# Tuning an antibody Fv against ribosomal silencing factor RsfS

The starting design is an antibody Fv modeled on the bacterial ribosomal silencing factor RsfS. Its heavy chain lies mainly along a helical stretch of the target, while its light chain covers the neighboring strands and loops.

Target sequence: MEGAILARRIVDLLADRQAEDILLLDIGKVTLFADYFVIASAETTRQMRALCDALDSELAKDGITPYGREGEPDSGWILLDLGDVIVHIFAPDERNFYDLEGLYRAATPVVRIQ

Starting design: VH: EVQLQQSGAELVRPGASVKLSCTASGFTLTDYYLHWVKQRPEQGLEWIGRIYPRKGITEYDPSFQGKATITADTSSNTAYLELSSLTSEDTAVYYCTRLNIALAGAADYWGQGTSVTVSS VL: DIQMTQSPASLSASVGETVTITCRASGNISFNRAWYQQKQGKSPQLLVYNSNYLADGVPSRFSGSGSGTQYSLKINSLQPEDFGSYYCQHVGFKPPFTFGGGTKLEVK

Binder residues carry H: (heavy) or L: (light), target residues have no prefix, and numbering is sequential along each chain. All structures are modeled, and every binding outcome is predicted from them, not measured.

At the start, L:Phe93 sits among the target's Phe33, Phe37, Trp77, Leu79, His88, Leu100 and Tyr104. CDR-H2 follows Asn96 to Asp99, H:Ile101 rests against Leu103 and Tyr104, and H:Asp31 forms a salt bridge with Arg105. Each trial mutates the reference, meaning the best design so far, and is compared with it.

## Trial 1: L:I29N and L:S30V

Together, L:I29N and L:S30V are predicted to be harmful and are dropped. In CDR-L1, position 29 only grazes the target with either residue. L:Ser30 hydrogen-bonds to the Tyr67 backbone, whereas valine has no hydroxyl and merely brushes Glu70. H:Glu59 also loses its bond to Tyr98, so lost polar contacts may explain the decline.

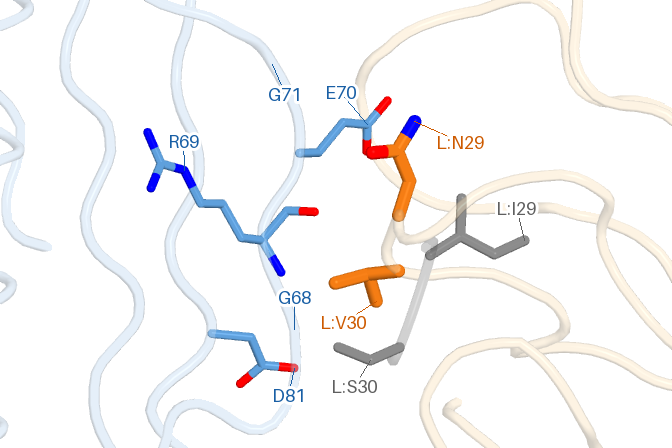
L:S30V and L:I29N near Arg69 and Glu70, with the old binder laid onto the new pose (old side chains gray, new orange, target residues blue). In every panel, a dashed line is a polar contact in that particular model; the text follows the consensus of the predictions, so the two can differ.

## Trial 2: H:D31Y and H:Y52H

With H:D31Y and H:Y52H, computed binding goes down sharply, and the reference stands. The mutations remove the charge that pairs H:Asp31 with Arg105 and the CDR-H2 tyrosine that bonds to Asp99 and touches Leu103. The variant cannot be placed reliably, so its contacts are unknown and neither mutation can be singled out.

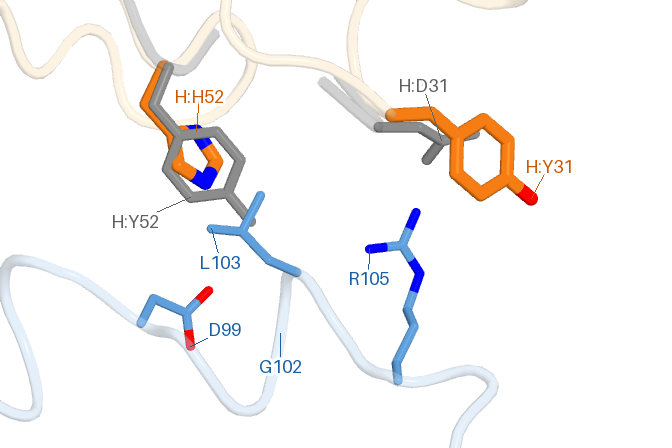
H:Y52H and H:D31Y near Asp99, Leu103 and Arg105, with the variant laid onto the earlier pose.

## Trial 3: H:I101P and L:K94L

The combination of H:I101P and L:K94L is predicted to be harmless but brings no gain, so it is not kept. In CDR-H3, proline retains the backbone hydrogen bond and contact with Tyr104 but lets go of Leu103. In CDR-L3, leucine lies against Glu70 and Trp77 without lysine's bond to the Trp77 backbone. Gains and losses may cancel.

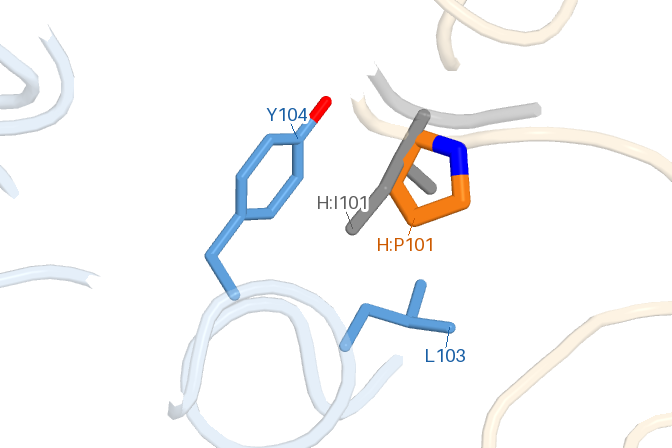
H:I101P beside Leu103 and Tyr104.

## Trial 4: H:I57N

H:I57N is computed to be favorable and enters the reference. Isoleucine at this CDR-H2 position simply leans on Phe97. Asparagine preserves that contact and adds a hydrogen bond to the Phe97 backbone, a plausible source of the gain. Elsewhere, H:Glu59 settles against Tyr98, and the H:Ala102 backbone bonds to Thr31.

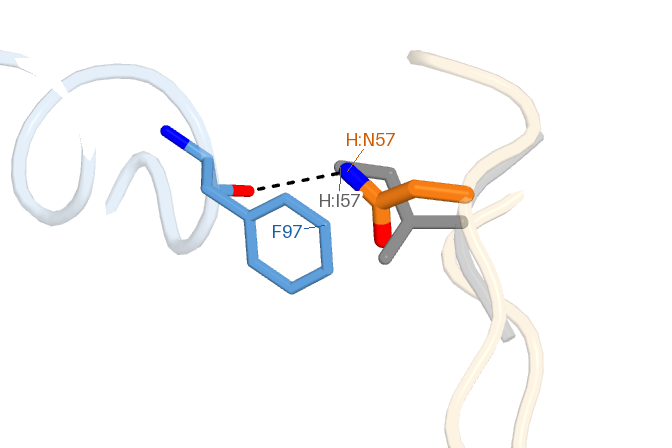
H:I57N beside Phe97.

## Trial 5: L:F93H

L:F93H is predicted to be very harmful and is discarded. Phenylalanine fills the hydrophobic patch formed by Phe33, Phe37, Trp77, Leu100 and Tyr104. The smaller, more polar histidine instead bonds to Glu70 and the Trp77 backbone, and the binder shifts. The new hydrogen bonds apparently cannot replace the burial of a nonpolar ring.

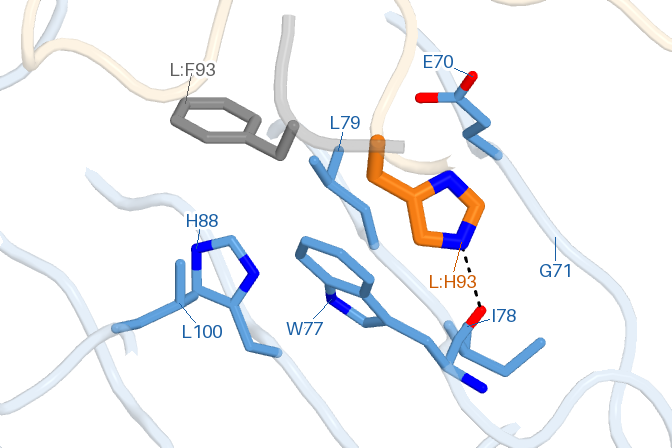
L:F93H with Glu70, Trp77, Leu79 and Leu100.

## Trial 6: H:A102Q

Computed binding hardly moves with H:A102Q, so alanine stays. Both residues bond to Thr31 through the CDR-H3 backbone, which needs no particular side chain. Glutamine also reaches Val30, but that contact seems to add little.

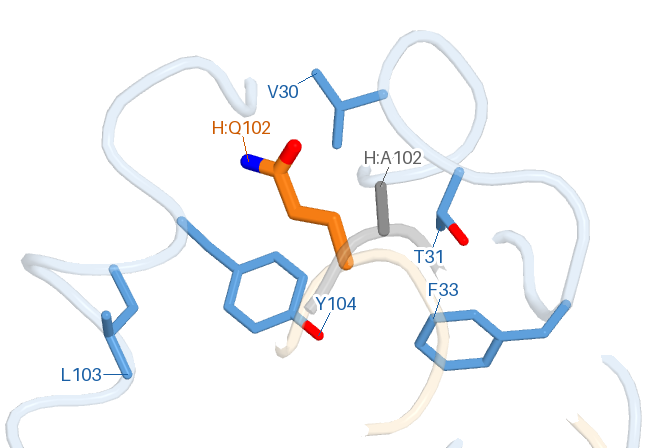
H:A102Q near Val30, Thr31 and Phe33.

## Trial 7: H:A104V and L:N28I

H:A104V with L:N28I is computed to be neutral, leaving the reference unchanged. Valine meets Phe33 from CDR-H3 just as alanine does, while L:Asn50 loses touch with that ring. In CDR-L1, L:Asn28 only skims Arg69, and isoleucine finds no lasting partner. The added nonpolar surface appears to go unused.

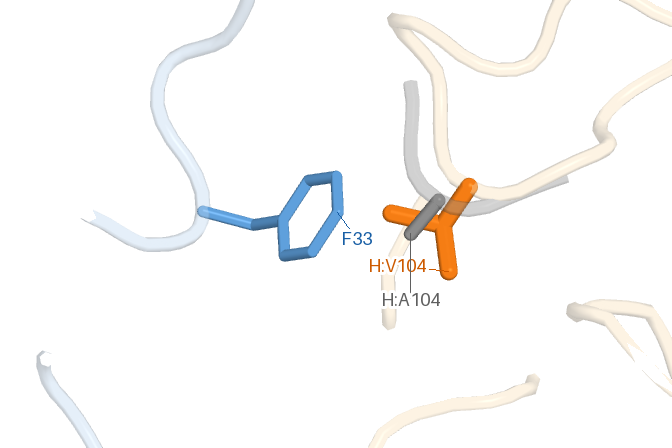
H:A104V beside Phe33.

## Trial 8: H:I101P

On its own, H:I101P is predicted to be helpful and is carried forward. Proline again holds Tyr104 and gives up Leu103, which L:Phe93 now touches. L:Tyr53 gains a bond to the Leu32 backbone, and L:Phe31 trades Leu79 and Ile86 for Tyr67.

Proline's ring may steady CDR-H3 in a suitable shape. Trial 3 included L:K94L and lacked H:Asn57, and either difference could explain why no gain appears there.

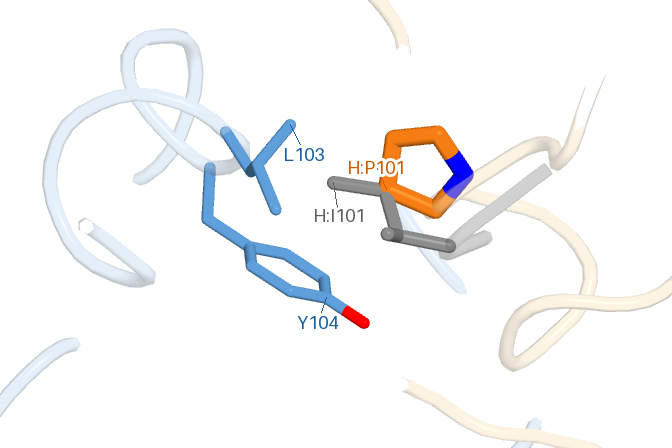
H:I101P with Leu103 and Tyr104.

## Trial 9: H:R50I and L:P95A

Pairing H:R50I with L:P95A is computed to be strongly unfavorable, and both are dropped. H:Arg50 lightly touches Phe97 and Tyr98, L:Pro95 grazes Tyr98, and neither replacement keeps a steady contact. Such faint contacts do not explain so large a loss. The original residues may support the shapes of CDR-H2 and CDR-L3, since H:Tyr52 also loses its hold on Asp99 and L:Ser30 changes partners.

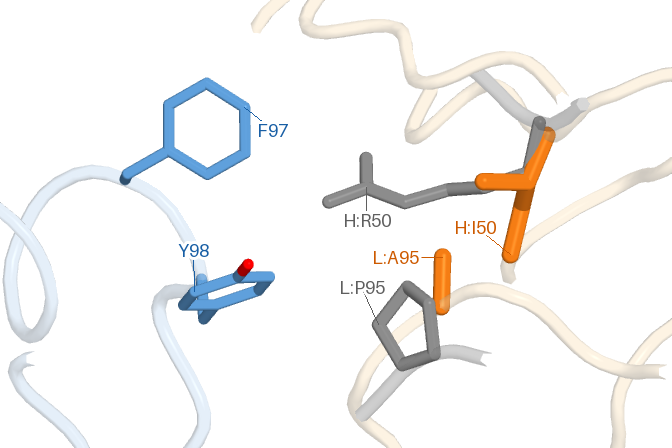
H:R50I and L:P95A near Phe97 and Tyr98.

## Trial 10: H:D31P and L:K94I

Computed binding goes down with H:D31P and L:K94I, so the reference stays. Proline in CDR-H1 still touches Arg105 but cannot form aspartate's salt bridge. Isoleucine lies against Glu70 and Trp77, as lysine does. The lost charge pair is the likelier cause, despite a new one between H:Arg54 and Asp99, but neither mutation is tested alone.

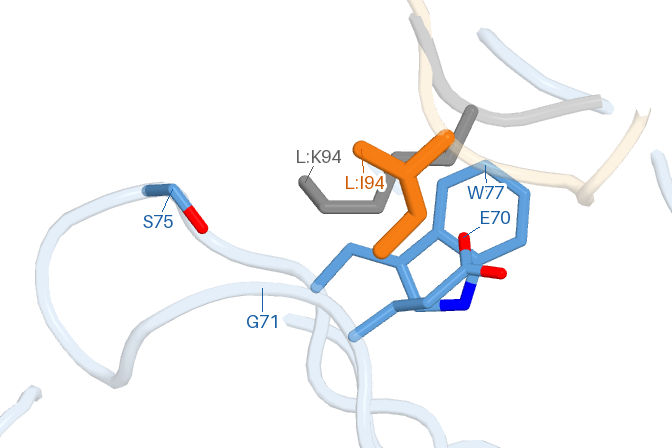
L:K94I near Glu70 and Trp77.

## Trial 11: H:G105L and L:S30T

H:G105L and L:S30T are jointly predicted to be helpful, and both join the reference. In CDR-H3, leucine just reaches Leu103 and Tyr104, where glycine has no stable contact. L:Thr30 keeps serine's backbone bond to Glu70, switches its side-chain bond from Glu70 to Asp81, and nestles against Gly68, Glu70 and Asp81. Either mutation could be improving the fit.

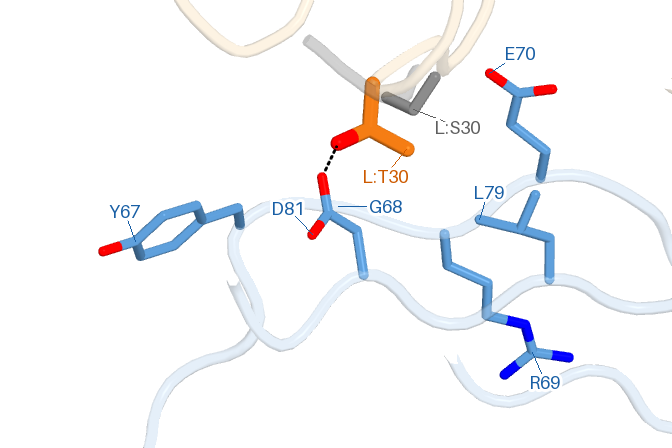
L:S30T among Gly68, Glu70 and Asp81.

## Trial 12: L:F31L

L:F31L leaves computed binding about level and is not adopted. Phenylalanine in CDR-L1 touches Phe33, Leu79 and Ile86. Leucine exchanges Phe33 for Asp81 and keeps the others, along with the backbone bond to Glu70. An aromatic ring seems unnecessary here.

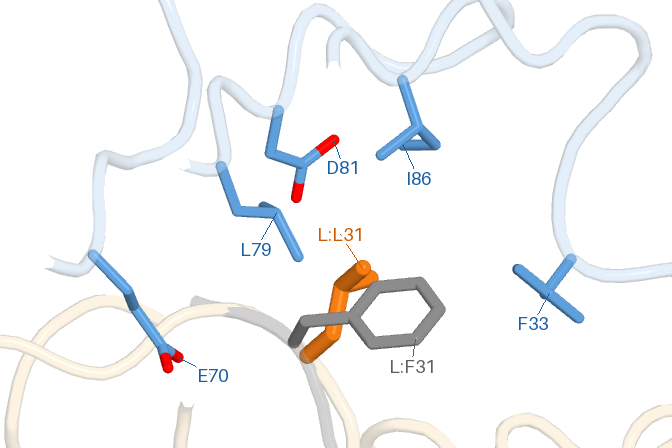
L:F31L with Phe33, Leu79, Asp81 and Ile86.

## Trial 13: L:Y53F

The mutation L:Y53F is predicted to be harmless, though without benefit, so tyrosine remains. Removing the hydroxyl in CDR-L2 costs the bond to the Leu32 backbone, and L:His90 also loses its bond to Glu70. The ring still covers Leu32 and Phe33, which may be this residue's main contribution.

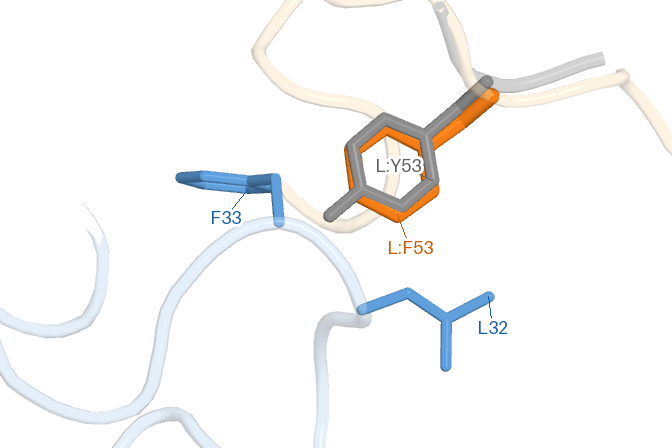
L:Y53F beside Leu32 and Phe33.

## Trial 14: L:F31R and L:K94I

With L:F31R and L:K94I, computed binding goes up, giving a new reference. Arginine leaves phenylalanine's nonpolar partners to form a salt bridge with Asp81, bond to the Phe33 and Gly83 backbones, and lie along Tyr67. L:Ile94 loses lysine's bond to the Ser75 backbone but adds Glu70 and Gly71 to the Trp77 contact. L:Thr30 and L:Asn32 gain bonds to Glu70.

The arginine's polar network is an attractive explanation, although its effect cannot be separated from that of the isoleucine.

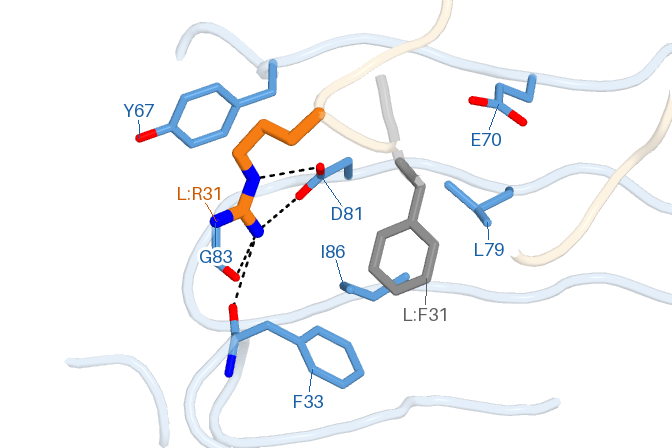
L:F31R among Phe33, Tyr67, Asp81 and Gly83.

## Trial 15: L:T30S

The reversion L:T30S is computed to be neutral, and threonine is retained. Serine keeps the hydrogen bond and contact with Glu70 while losing Gly68, Arg69 and Asp81. In this setting, the hydroxyl seems to matter more than the methyl group. That hints at a role for H:Leu105 in trial 11, though the neighboring residues have since changed.

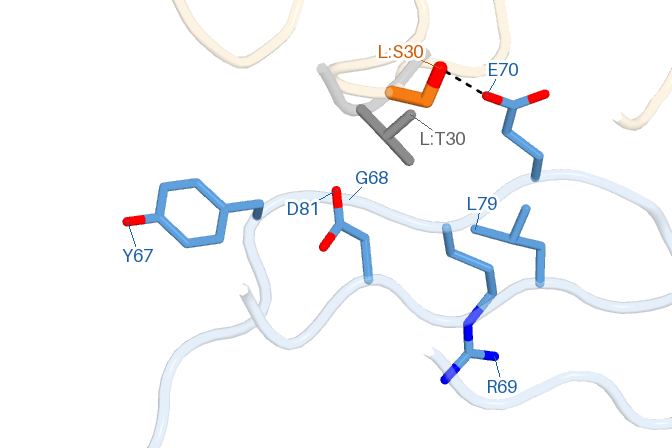
L:T30S near Gly68, Arg69, Glu70 and Asp81.

## Trial 16: H:Y32Q and H:P101T

H:Y32Q plus H:P101T is predicted to be harmful and is set aside. Position 32 in CDR-H1 only brushes Leu103 either way, and threonine reproduces proline's contacts with Leu103 and Tyr104. Apart from a lost bond between L:Asn32 and Glu70, the contacts offer little explanation. Looser heavy-chain loops are one possibility.

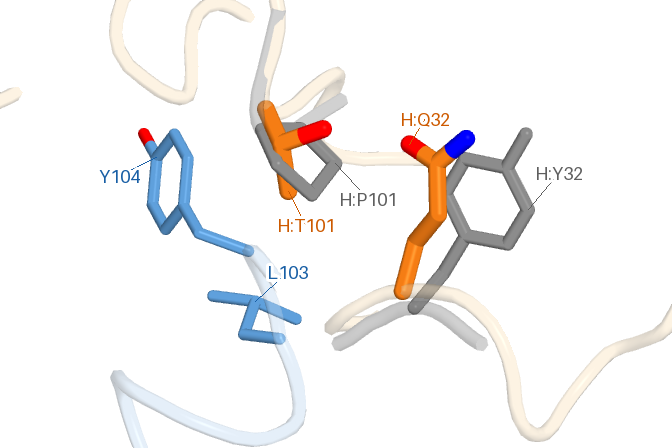
H:P101T and H:Y32Q near Leu103 and Tyr104.

## Trial 17: H:A102S and L:T30R

Combined, H:A102S and L:T30R are computed to be unfavorable, and neither is kept. H:Ser102 bonds to Val30 and Thr31, which alanine only skims in this reference. L:Arg30 forms a salt bridge with Glu70 but gives up threonine's fit against Gly68, Arg69 and Asp81, and L:Phe93 loses Leu100. Arginine may be too long for this site, though the serine could also contribute.

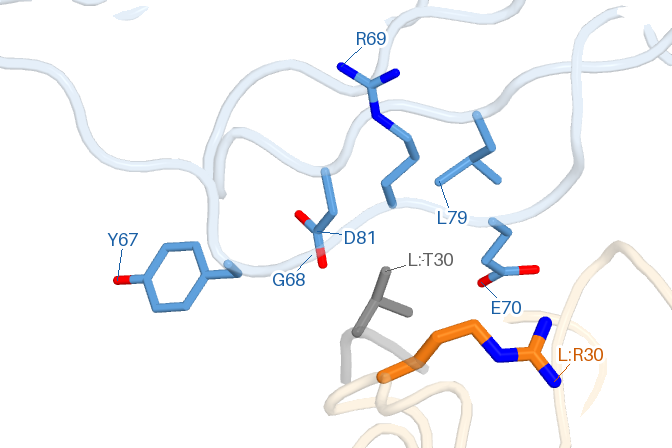
L:T30R near Gly68, Arg69, Glu70 and Asp81.

## The final design

The best design is the reference from trial 14, which is predicted to bind far better than the start and has a confidently modeled interface. It carries H:I57N, H:I101P, H:G105L, L:S30T, L:F31R and L:K94I.

Final sequence: VH: EVQLQQSGAELVRPGASVKLSCTASGFTLTDYYLHWVKQRPEQGLEWIGRIYPRKGNTEYDPSFQGKATITADTSSNTAYLELSSLTSEDTAVYYCTRLNPALALAADYWGQGTSVTVSS VL: DIQMTQSPASLSASVGETVTITCRASGNITRNRAWYQQKQGKSPQLLVYNSNYLADGVPSRFSGSGSGTQYSLKINSLQPEDFGSYYCQHVGFIPPFTFGGGTKLEVK

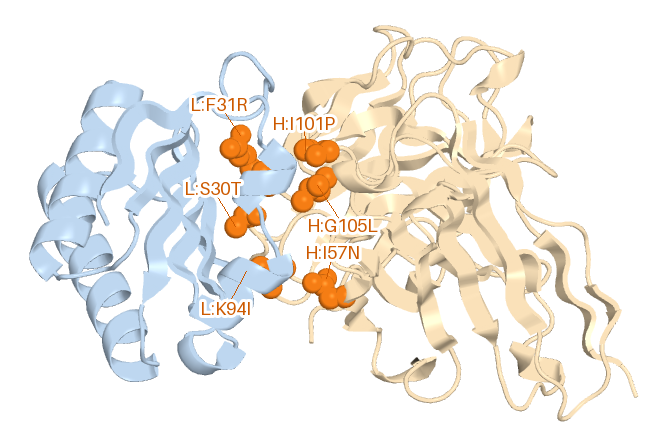
The whole final complex, with the target pale blue, the binder pale orange and side chains that differ from the start as orange spheres.

## What RsfS wants from a binder

The predictions favor a hydrophobic center with a polar rim. L:Phe93 supplies the central nonpolar ring, with L:Ile94 beside it on Trp77. Near the acidic Glu70 and Asp81, they favor a small hydroxyl residue at L:30 and, in combination with L:Ile94, arginine at L:31.

Along the helical stretch, the favored residues are H:Asn57, whose amide reaches the Phe97 backbone, and the rigid H:Pro101 against Tyr104. H:Leu105 adds nonpolar contact with Leu103. The acidic H:Asp31 opposite Arg105, H:Tyr52 at Asp99, H:Arg50 and L:Pro95 look worth preserving, although that evidence comes from paired mutations.

The predictions argue against histidine at L:93 and, less directly, against valine or arginine at L:30. Extra bulk at H:102 or H:104 shows no computed benefit. New hydrogen bonds and salt bridges are best sought where they leave the hydrophobic center intact.